Mutating a minibinder against a Lactobacillus equicursoris recombinase

The starting design is an 85-residue minibinder that meets its target, a Lactobacillus equicursoris recombinase (possibly one domain of it), with an N-terminal loop and two helices.

Target: MAKFKNYHLDKYIDFEDNYGPIIEDSPEFGQILLDNKDCLEMFTRELEAKFTEKTVRKHLSNVEVYLNDFLALRLGEGPGEGCDVDNLNSFFSWMPSHLMYSDESTVKDTIAGLKRFFKLMLDKGVIEKVEYQEFLEMVKDNKEYWLEEMAQFNNFDDDSDFFFDY

Starting design: RLVYDIELMTLKRAKSVLEEMKEDKKEFKQAVREIEEELSDGSLSDEEREELEEDKSLGKFFVRRFNIFIKAAKKEIKKKEKEAQ

Folding the sequences together gives this model.
């Protein structure tokens, strides 16, 4: 771990620099990002009451990827659509090929973060109890499949490109 | 948390991100080489050796992921260049 102290480097990646044309073309997208920011601020305060700074940043980062980089950016959907089974399945299938610093532990940690986040959303009235209960059941039914997809991702490419830029 | 959704980027930004990934890959490869040098130290405890082997394995895992992501980014950039014609 010491040799990879930059493994979770908070390298500055300006969301607008990456996806600016999408943001400029969609006022609805901008509002979703503001709604997500409000939810993530509430989540941060909830987590800070219980966890170390490291654990807070981990959960926040994992949930933010789902809300901003997937739901908002790919689907144009707000945080209230987060419990949908098709959205979550698509997200965990998208993760191996789009989140560089991810492995099976990232899948597990993201599930844990999402459980805490959606429990907070239930407590705040953003989602209904039936939605939260269906989310928990869907996670139970699909977790092993998502773990298998992540584990197999690196196994499908051969090592021929490993030497490409020597 | 580095998310690489090249499909949704402009061509200019996608090219910049590709170069960034290449630099990050070089850094990981160098870190793996440094771990391999440390593993040649005969004075390491079993616990120190195990930690270094785990770090080496993790570093190689991410070098492989960088190779995959770089290959995908090059393919998407080529597609974007054709669409700009």
């Amino acid at each position: 771990m010491a040799k990879f102290k930059n493994y979770h480097l908070d390298k500055y990646i300006d969301f607008e620099d990456n996806y600016g044309p999408i943001i400029e073309d969609s006022p609805e997208f901008g509002q979703i990002l503001l709604d997500n920011k409000d939810c993530l601020e509430m989540f941060t305060r909830e987590l800070e009451a219980k966890f170390t700074e490291k654990t807070v940043r981990k959960h926040l980062s994992n949930v933010e990827v789902y809300l901003n980089d997937f739901l908002a950016l790919r689907l144009g959907e707000g945080p209230g659509e987060g419990c949908d089974v098709d959205n979550l399945n698509s997200f965990f299938s998208w993760m191996p090929s789009h989140l560089m610093y991810s492995d099976e532990s990232t899948v597990k940690d993201t599930i844990a973060g999402l459980k805490r986040f959606f429990k907070l959303m239930l407590d705040k009235g953003v989602i209904e109890k039936v939605e939260y209960q269906e989310f928990l059941e869907m996670v139970k039914d699909n977790k092993e499949y998502w773990l298998e997809e992540m584990a197999q991702f690196n196994n499908f490419d051969d090592d021929s490109d490993f030497f490409f830029d020597y | 948390r580095l998310v690489y959704d090249i499909e949704l980027m402009t061509l200019k930004r996608a090219k910049s991100v590709l170069e960034e990934m290449k630099e990050d890959k070089k850094e990981f490869k160098q870190a793996v080489r440094e771990i391999e040098e440390e593993l040649s130290d005969g004075s390491l405890s079993d616990e120190e050796r195990e930690e270094l082997e785990e770090d080496k394995s993790l570093g190689k895992f991410f070098v492989r992921r960088f190779n995959i992501f770089i290959k995908a980014a090059k393919k998407e950039i080529k597609k974007k260049e054709k669409e700009a014609q």

The binder's loop forms backbone hydrogen bonds with target His98 and Met100, and salt bridges from Asp5 and Glu7 to target Arg74. Helix 1 touches target Phe4 and Asn18, while helix 2 lies against the target's 96–102 stretch, Phe153 and Asn154. All structures and binding outcomes here are computed; none has been measured. Each mutant is built on the current lead and compared with it.

Mutant 1. Asp5Gly/Ala31Lys is predicted to bind far worse, with no reliable pose. Loop residue Asp5 pairs with target Arg74 and rests against Tyr19 and His98, while Ala31 in helix 1 touches target Phe4. Glycine removes a charge and loosens the loop, and lysine puts a long charged chain beside an aromatic ring. Either could be responsible.

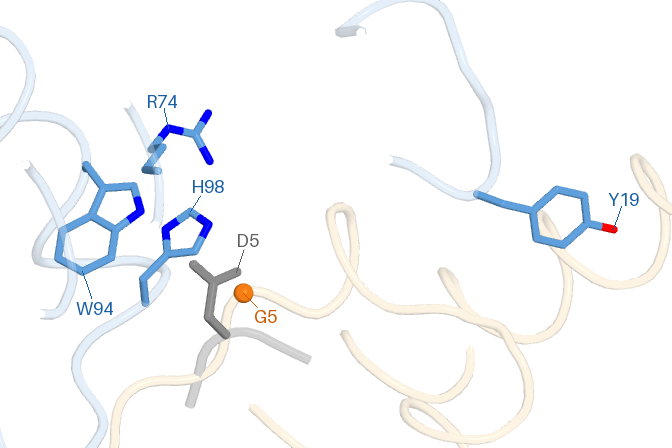
Asp5Gly near target Tyr19, Arg74, Trp94 and His98, with the old side chain gray, the new one orange and target residues blue. Each close-up shows one of several predicted models, with close polar atoms joined by dashes; the description keeps to bonds found in a majority of the models.

Mutant 2. Glu7Asp/Glu38Asn is inferior by the score. The shorter acid still pairs with target Arg74, and position 38 in helix 1 has no steady contact before or after. The pose shifts, gaining polar contacts elsewhere but taking binder Asp5 off target His98. Perhaps the shorter reach pulls the loop out of place.

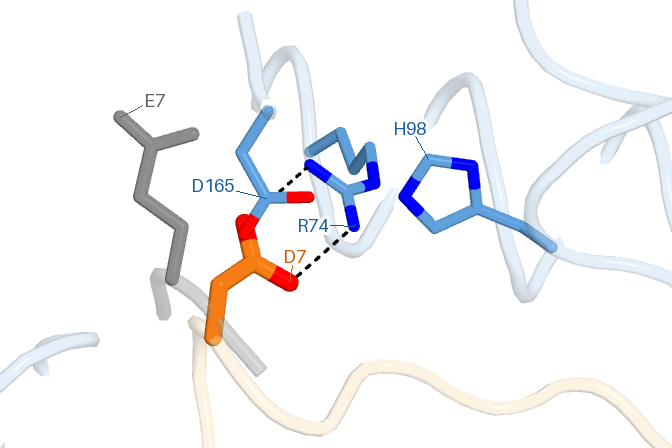
Glu7Asp with target Arg74, His98 and Asp165.

Mutant 3. With Phe62Tyr/Arg65Lys, computed binding goes up, and this becomes the current lead. In helix 2, Tyr62 keeps the contact with target Tyr101. Lys65 gives up arginine's hydrogen bonds to the backbone of target Pro96, Leu99 and Met100, but still bonds to Ser102 and Asn154, adding Ser102's backbone and packing against Phe153. The pose shifts, bringing binder Arg64 and Ile68 onto target Phe156. That extra packing may explain the gain, though neither mutation is isolated.

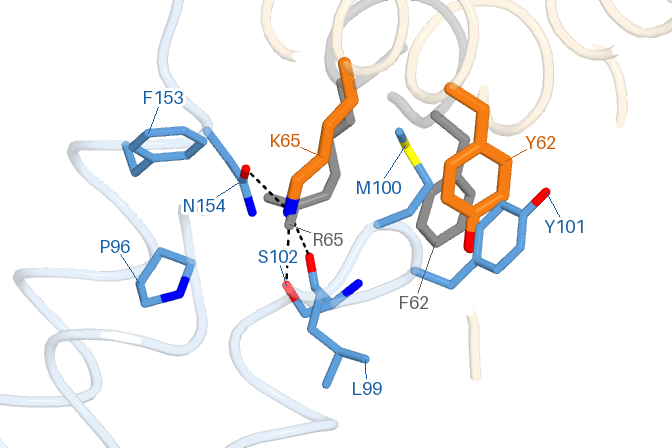
Arg65Lys and Phe62Tyr with target Pro96, Leu99 through Ser102, Phe153 and Asn154.

Mutant 4. Arg1Lys/Tyr4Phe is predicted to bind worse. Position 1 leaves target Leu99 and Tyr101 for a hydrogen bond to Tyr19 and a salt bridge with Glu64. Binder Phe4 keeps tyrosine's contacts with target His98 and Met100, while binder Lys25 loses its bridge to target Asp165. The relocated N-terminus may matter, but the missing hydroxyl cannot be excluded.

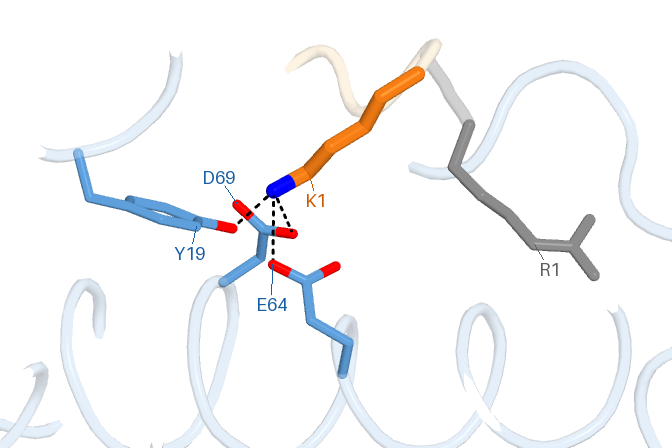
Arg1Lys with target Tyr19, Glu64 and Asp69, the old binder laid onto the new pose.

Mutant 5. Asp5Asn/Phe61Met/Arg64Lys/Lys65Tyr is far inferior by the score and has no dependable pose. Asparagine cannot form Asp5's salt bridge with target Arg74, and a tyrosine ring probably fits poorly where Lys65 bonds to target Ser102 and Asn154. Binder Phe61, against target Asn154, and Arg64, against Phe156 and Asp159, also change, so blame cannot be assigned.

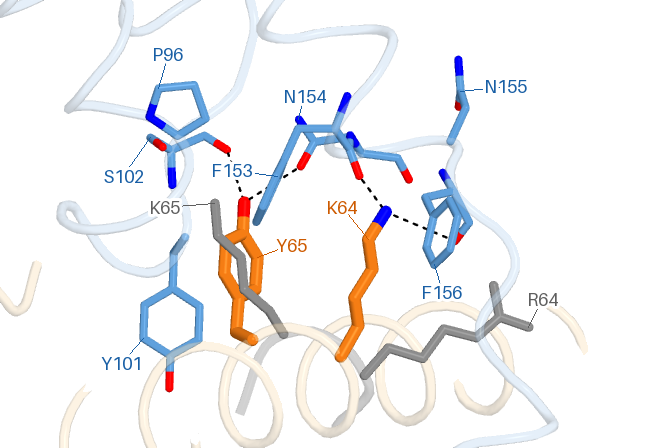
Lys65Tyr and Arg64Lys with target Pro96, Tyr101, Ser102 and Phe153 through Phe156.

Mutant 6. For Glu7Asp/Arg64Ile/Phe66Asp/Ile68Val, computed binding goes down sharply and no clear pose emerges. Phe66 in helix 2 covers target Met100 and Tyr101, so a charge on that hydrophobic patch is a plausible cause. The other mutations shorten the acid facing target Arg74 and alter two side chains lying on Phe156.

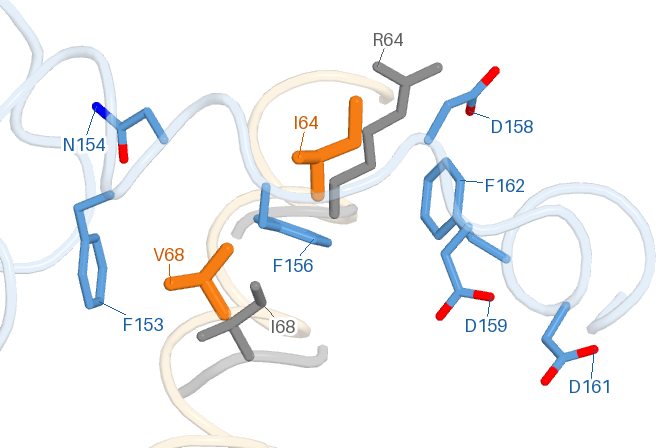
Arg64Ile and Ile68Val near target Phe153, Phe156, Asp159 and Phe162.

Mutant 7. Arg64Ser is predicted to bind better and takes over as the current lead. Serine keeps the contact with target Phe156 and gives up the salt bridge with Asp159. This single mutation shows that the bridge is dispensable in the model. A small side chain may let helix 2 settle more easily against the ring.

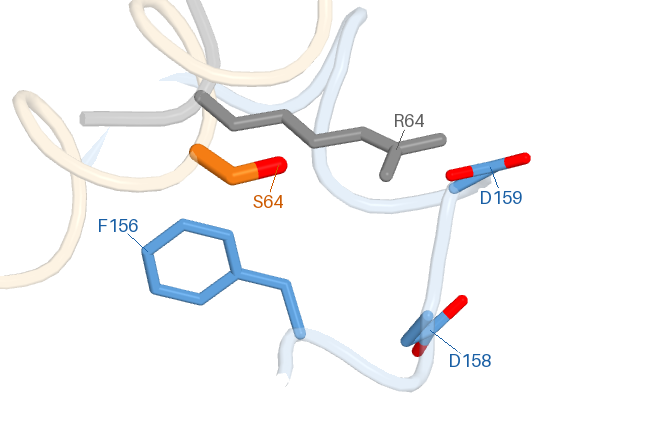
Arg64Ser with target Phe156, Asp158 and Asp159.

Mutant 8. Ser64Thr/Ile68Val leaves computed binding about level, so the current lead stays. Both positions still touch target Phe156, although binder Val63 slips off target Phe162. This face of helix 2 appears to tolerate modest changes in size.

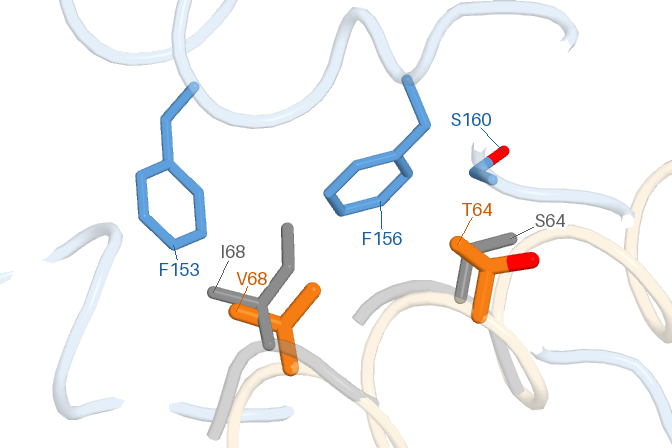
Ser64Thr and Ile68Val with target Phe153, Phe156 and Ser160.

Mutant 9. Glu7Leu/Arg13Gln/Lys65Leu/Phe66Leu is predicted to bind much worse, without a trustworthy pose. Leucine can reproduce neither Glu7's salt bridge with target Arg74 nor Lys65's hydrogen bonds to Pro96, Ser102 and Asn154. Binder Arg13's contact with target Asn18 and Phe66's cover of Met100 and Tyr101 are altered too. The lost polar anchors are likely contributors.

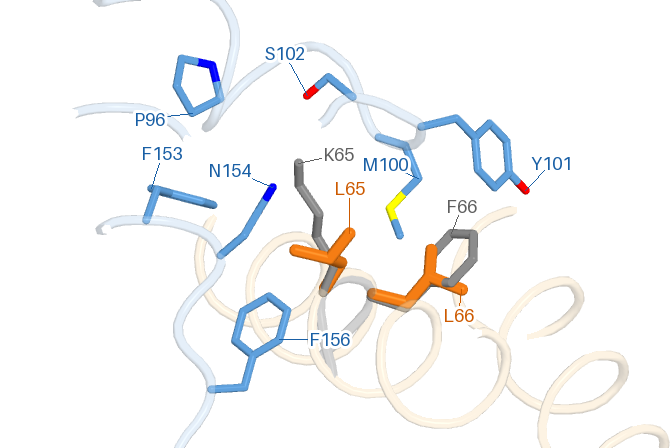
Lys65Leu and Phe66Leu laid onto the earlier design's pose, with target Pro96, Met100 through Ser102, Phe153, Asn154 and Phe156.

Mutant 10. Leu2Phe/Leu8Gln/Lys29Arg/Val32Ala is about equal by the score and is not carried forward. Binder Phe2 retains leucine's contacts with target Met100 and Tyr101, and Gln8 stays on Leu73 while trading Tyr19 for Arg74. In helix 1, Arg29 turns lysine's glancing contacts into packing on target Phe162 and Phe163 and a bridge to Asp165, and Ala32 reaches Phe162. However, binder Thr10 and Arg13 lose their bonds to target Asn18, so gains and losses may cancel.

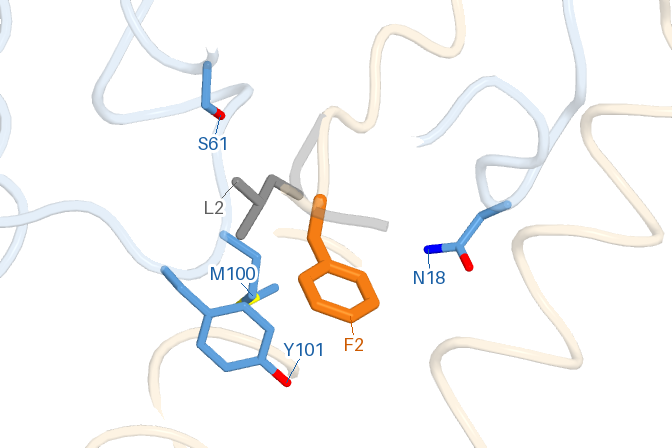
Leu2Phe with target Asn18, Ser61, Met100 and Tyr101.

Mutant 11. Leu2Val/Asp5Tyr/Thr10Lys/Lys25Phe sends computed binding far down, leaving no reliable pose. Two salt bridges become impossible, from binder Asp5 to target Arg74 and from Lys25 to target Asp165. The loop also changes where Leu2 meets target Tyr101 and Thr10 meets Tyr19. This is the third replacement of Asp5 to accompany a collapse, suggesting that the acid matters.

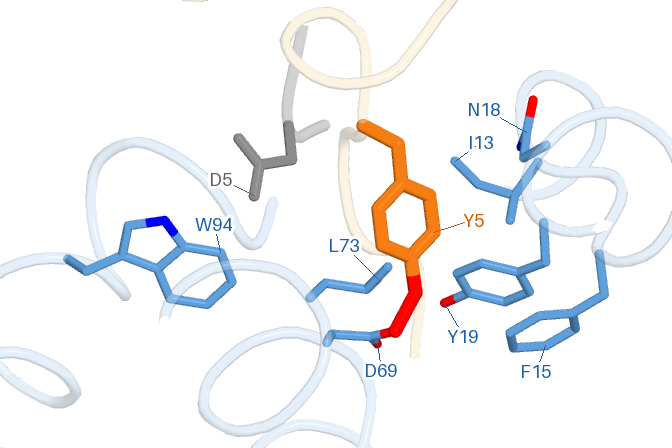
Asp5Tyr near target Tyr19, Asp69, Leu73 and Trp94.

Mutant 12. Tyr4Glu/Lys65Gln is greatly inferior by the score, and its pose is uncertain. Glutamate replaces a ring lying on target Met100 with a charge. Glutamine can donate hydrogen bonds, but lacks lysine's reach and positive charge, which probably suit the backbone oxygens of target Pro96 and Ser102. Either change might suffice.

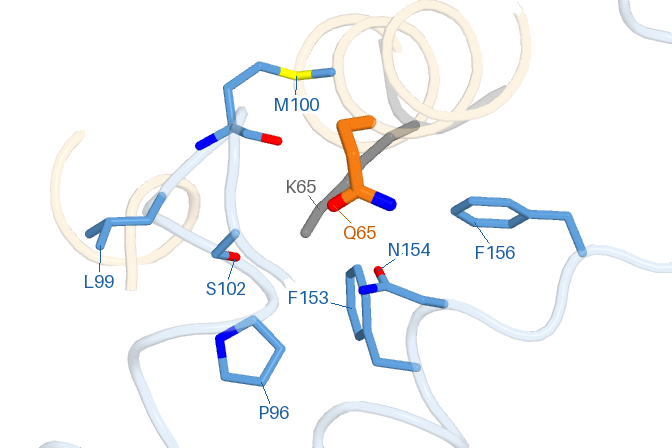
Lys65Gln laid onto the earlier design's pose, with target Pro96, Leu99, Met100, Ser102, Phe153, Asn154 and Phe156.

Mutant 13. With Arg1Leu/Phe69Leu, computed binding goes down. Leu1 removes a like-charge approach to target Lys11 and packs against Asn62 and Leu99, which looks helpful. In helix 2, however, Leu69 keeps target Ser97, Met100 and Phe153 but loses His98 and Leu99. The pose shifts, and binder Phe61 and Ser64 leave target Phe156. The larger, flat ring may be what seats this helix.

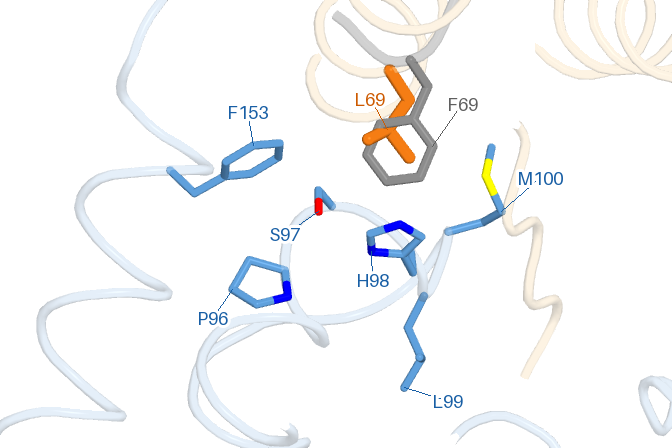
Phe69Leu with target Pro96 through Met100 and Phe153.

Mutant 14. Tyr4Asn/Lys29Tyr is predicted to bind far worse and finds no convincing pose. Binder Lys29 only grazes target Phe162 and Asp165, whereas Tyr4 bonds to His98 through its backbone and packs on Met100. Losing that ring is the likelier cause, as in mutant 12, though a bulky Tyr29 could also interfere.

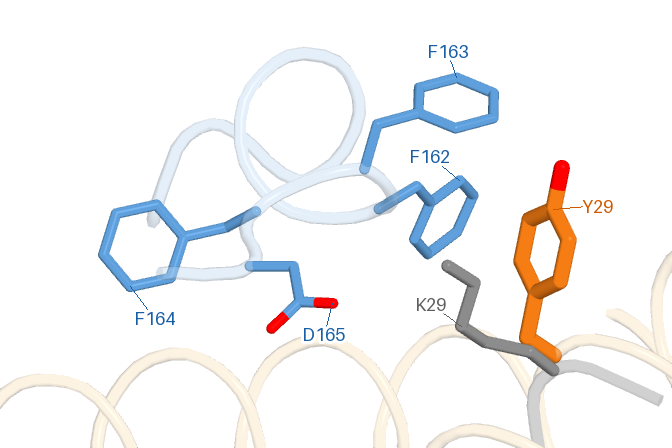
Lys29Tyr with target Phe162 through Asp165.

Mutant 15. Arg1His/Arg13Lys/Ile68Ala/Lys75Glu is superior by the score and becomes the current lead. His1 escapes the repulsion from target Lys11, packs against Ser61, Val65 and Leu99, and hydrogen-bonds to Asn62. Binder Lys13 still touches target Asn18 without arginine's hydrogen bond, Ala68 stays on Phe156, and position 75 remains out of steady contact. Binder Leu8 also gains target Ile22 and Arg74. His1 is a plausible source of the gain, but is not tested alone.

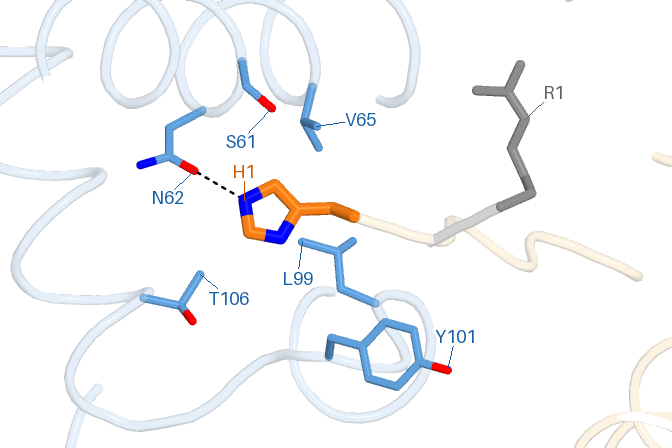
Arg1His with target Ser61, Asn62, Val65, Leu99, Tyr101 and Thr106, the old binder laid onto the new pose.

The best design overall is mutant 15, which carries Arg1His/Arg13Lys/Phe62Tyr/Arg64Ser/Arg65Lys/Ile68Ala/Lys75Glu. It is predicted to bind far better than the starting design, with a confidently modelled interface.

Final design: HLVYDIELMTLKKAKSVLEEMKEDKKEFKQAVREIEEELSDGSLSDEEREELEEDKSLGKFYVSKFNAFIKAAKEEIKKKEKEAQ

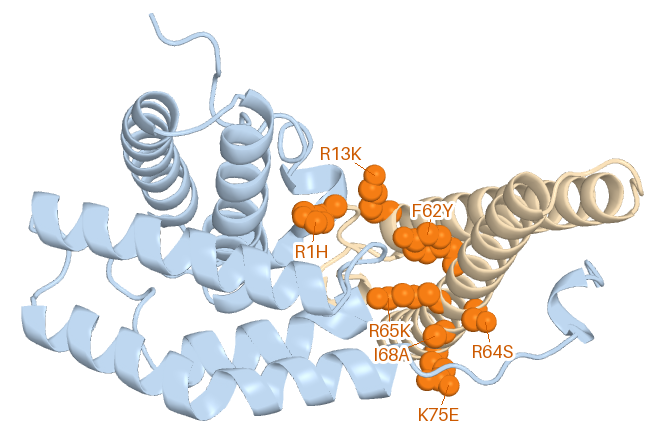
The whole final complex, with the target pale blue, the binder pale orange and side chains that differ from the start as orange spheres.

The predictions favor a binder that grips the target's 96–102 stretch with both its loop and helix 2. In the loop, they favor histidine at position 1, hydrophobic residues at 2 and 3, tyrosine at 4 against target Met100, and Asp5 and Glu7 facing target Arg74. In helix 2, they favor lysine at 65 to bond with target Ser102 and Asn154, aromatic rings at 62, 66 and 69 over target Tyr101, Met100 and Phe153, and a small residue at 64 beside target Phe156, where position 68 can also be small.

The changes to avoid are removing the acid at 5, putting small polar or charged residues at 4 or 66, replacing the positive side chain at 65, and shrinking Phe69. These warnings are inferences from combined mutations, since only Arg64Ser is tested alone.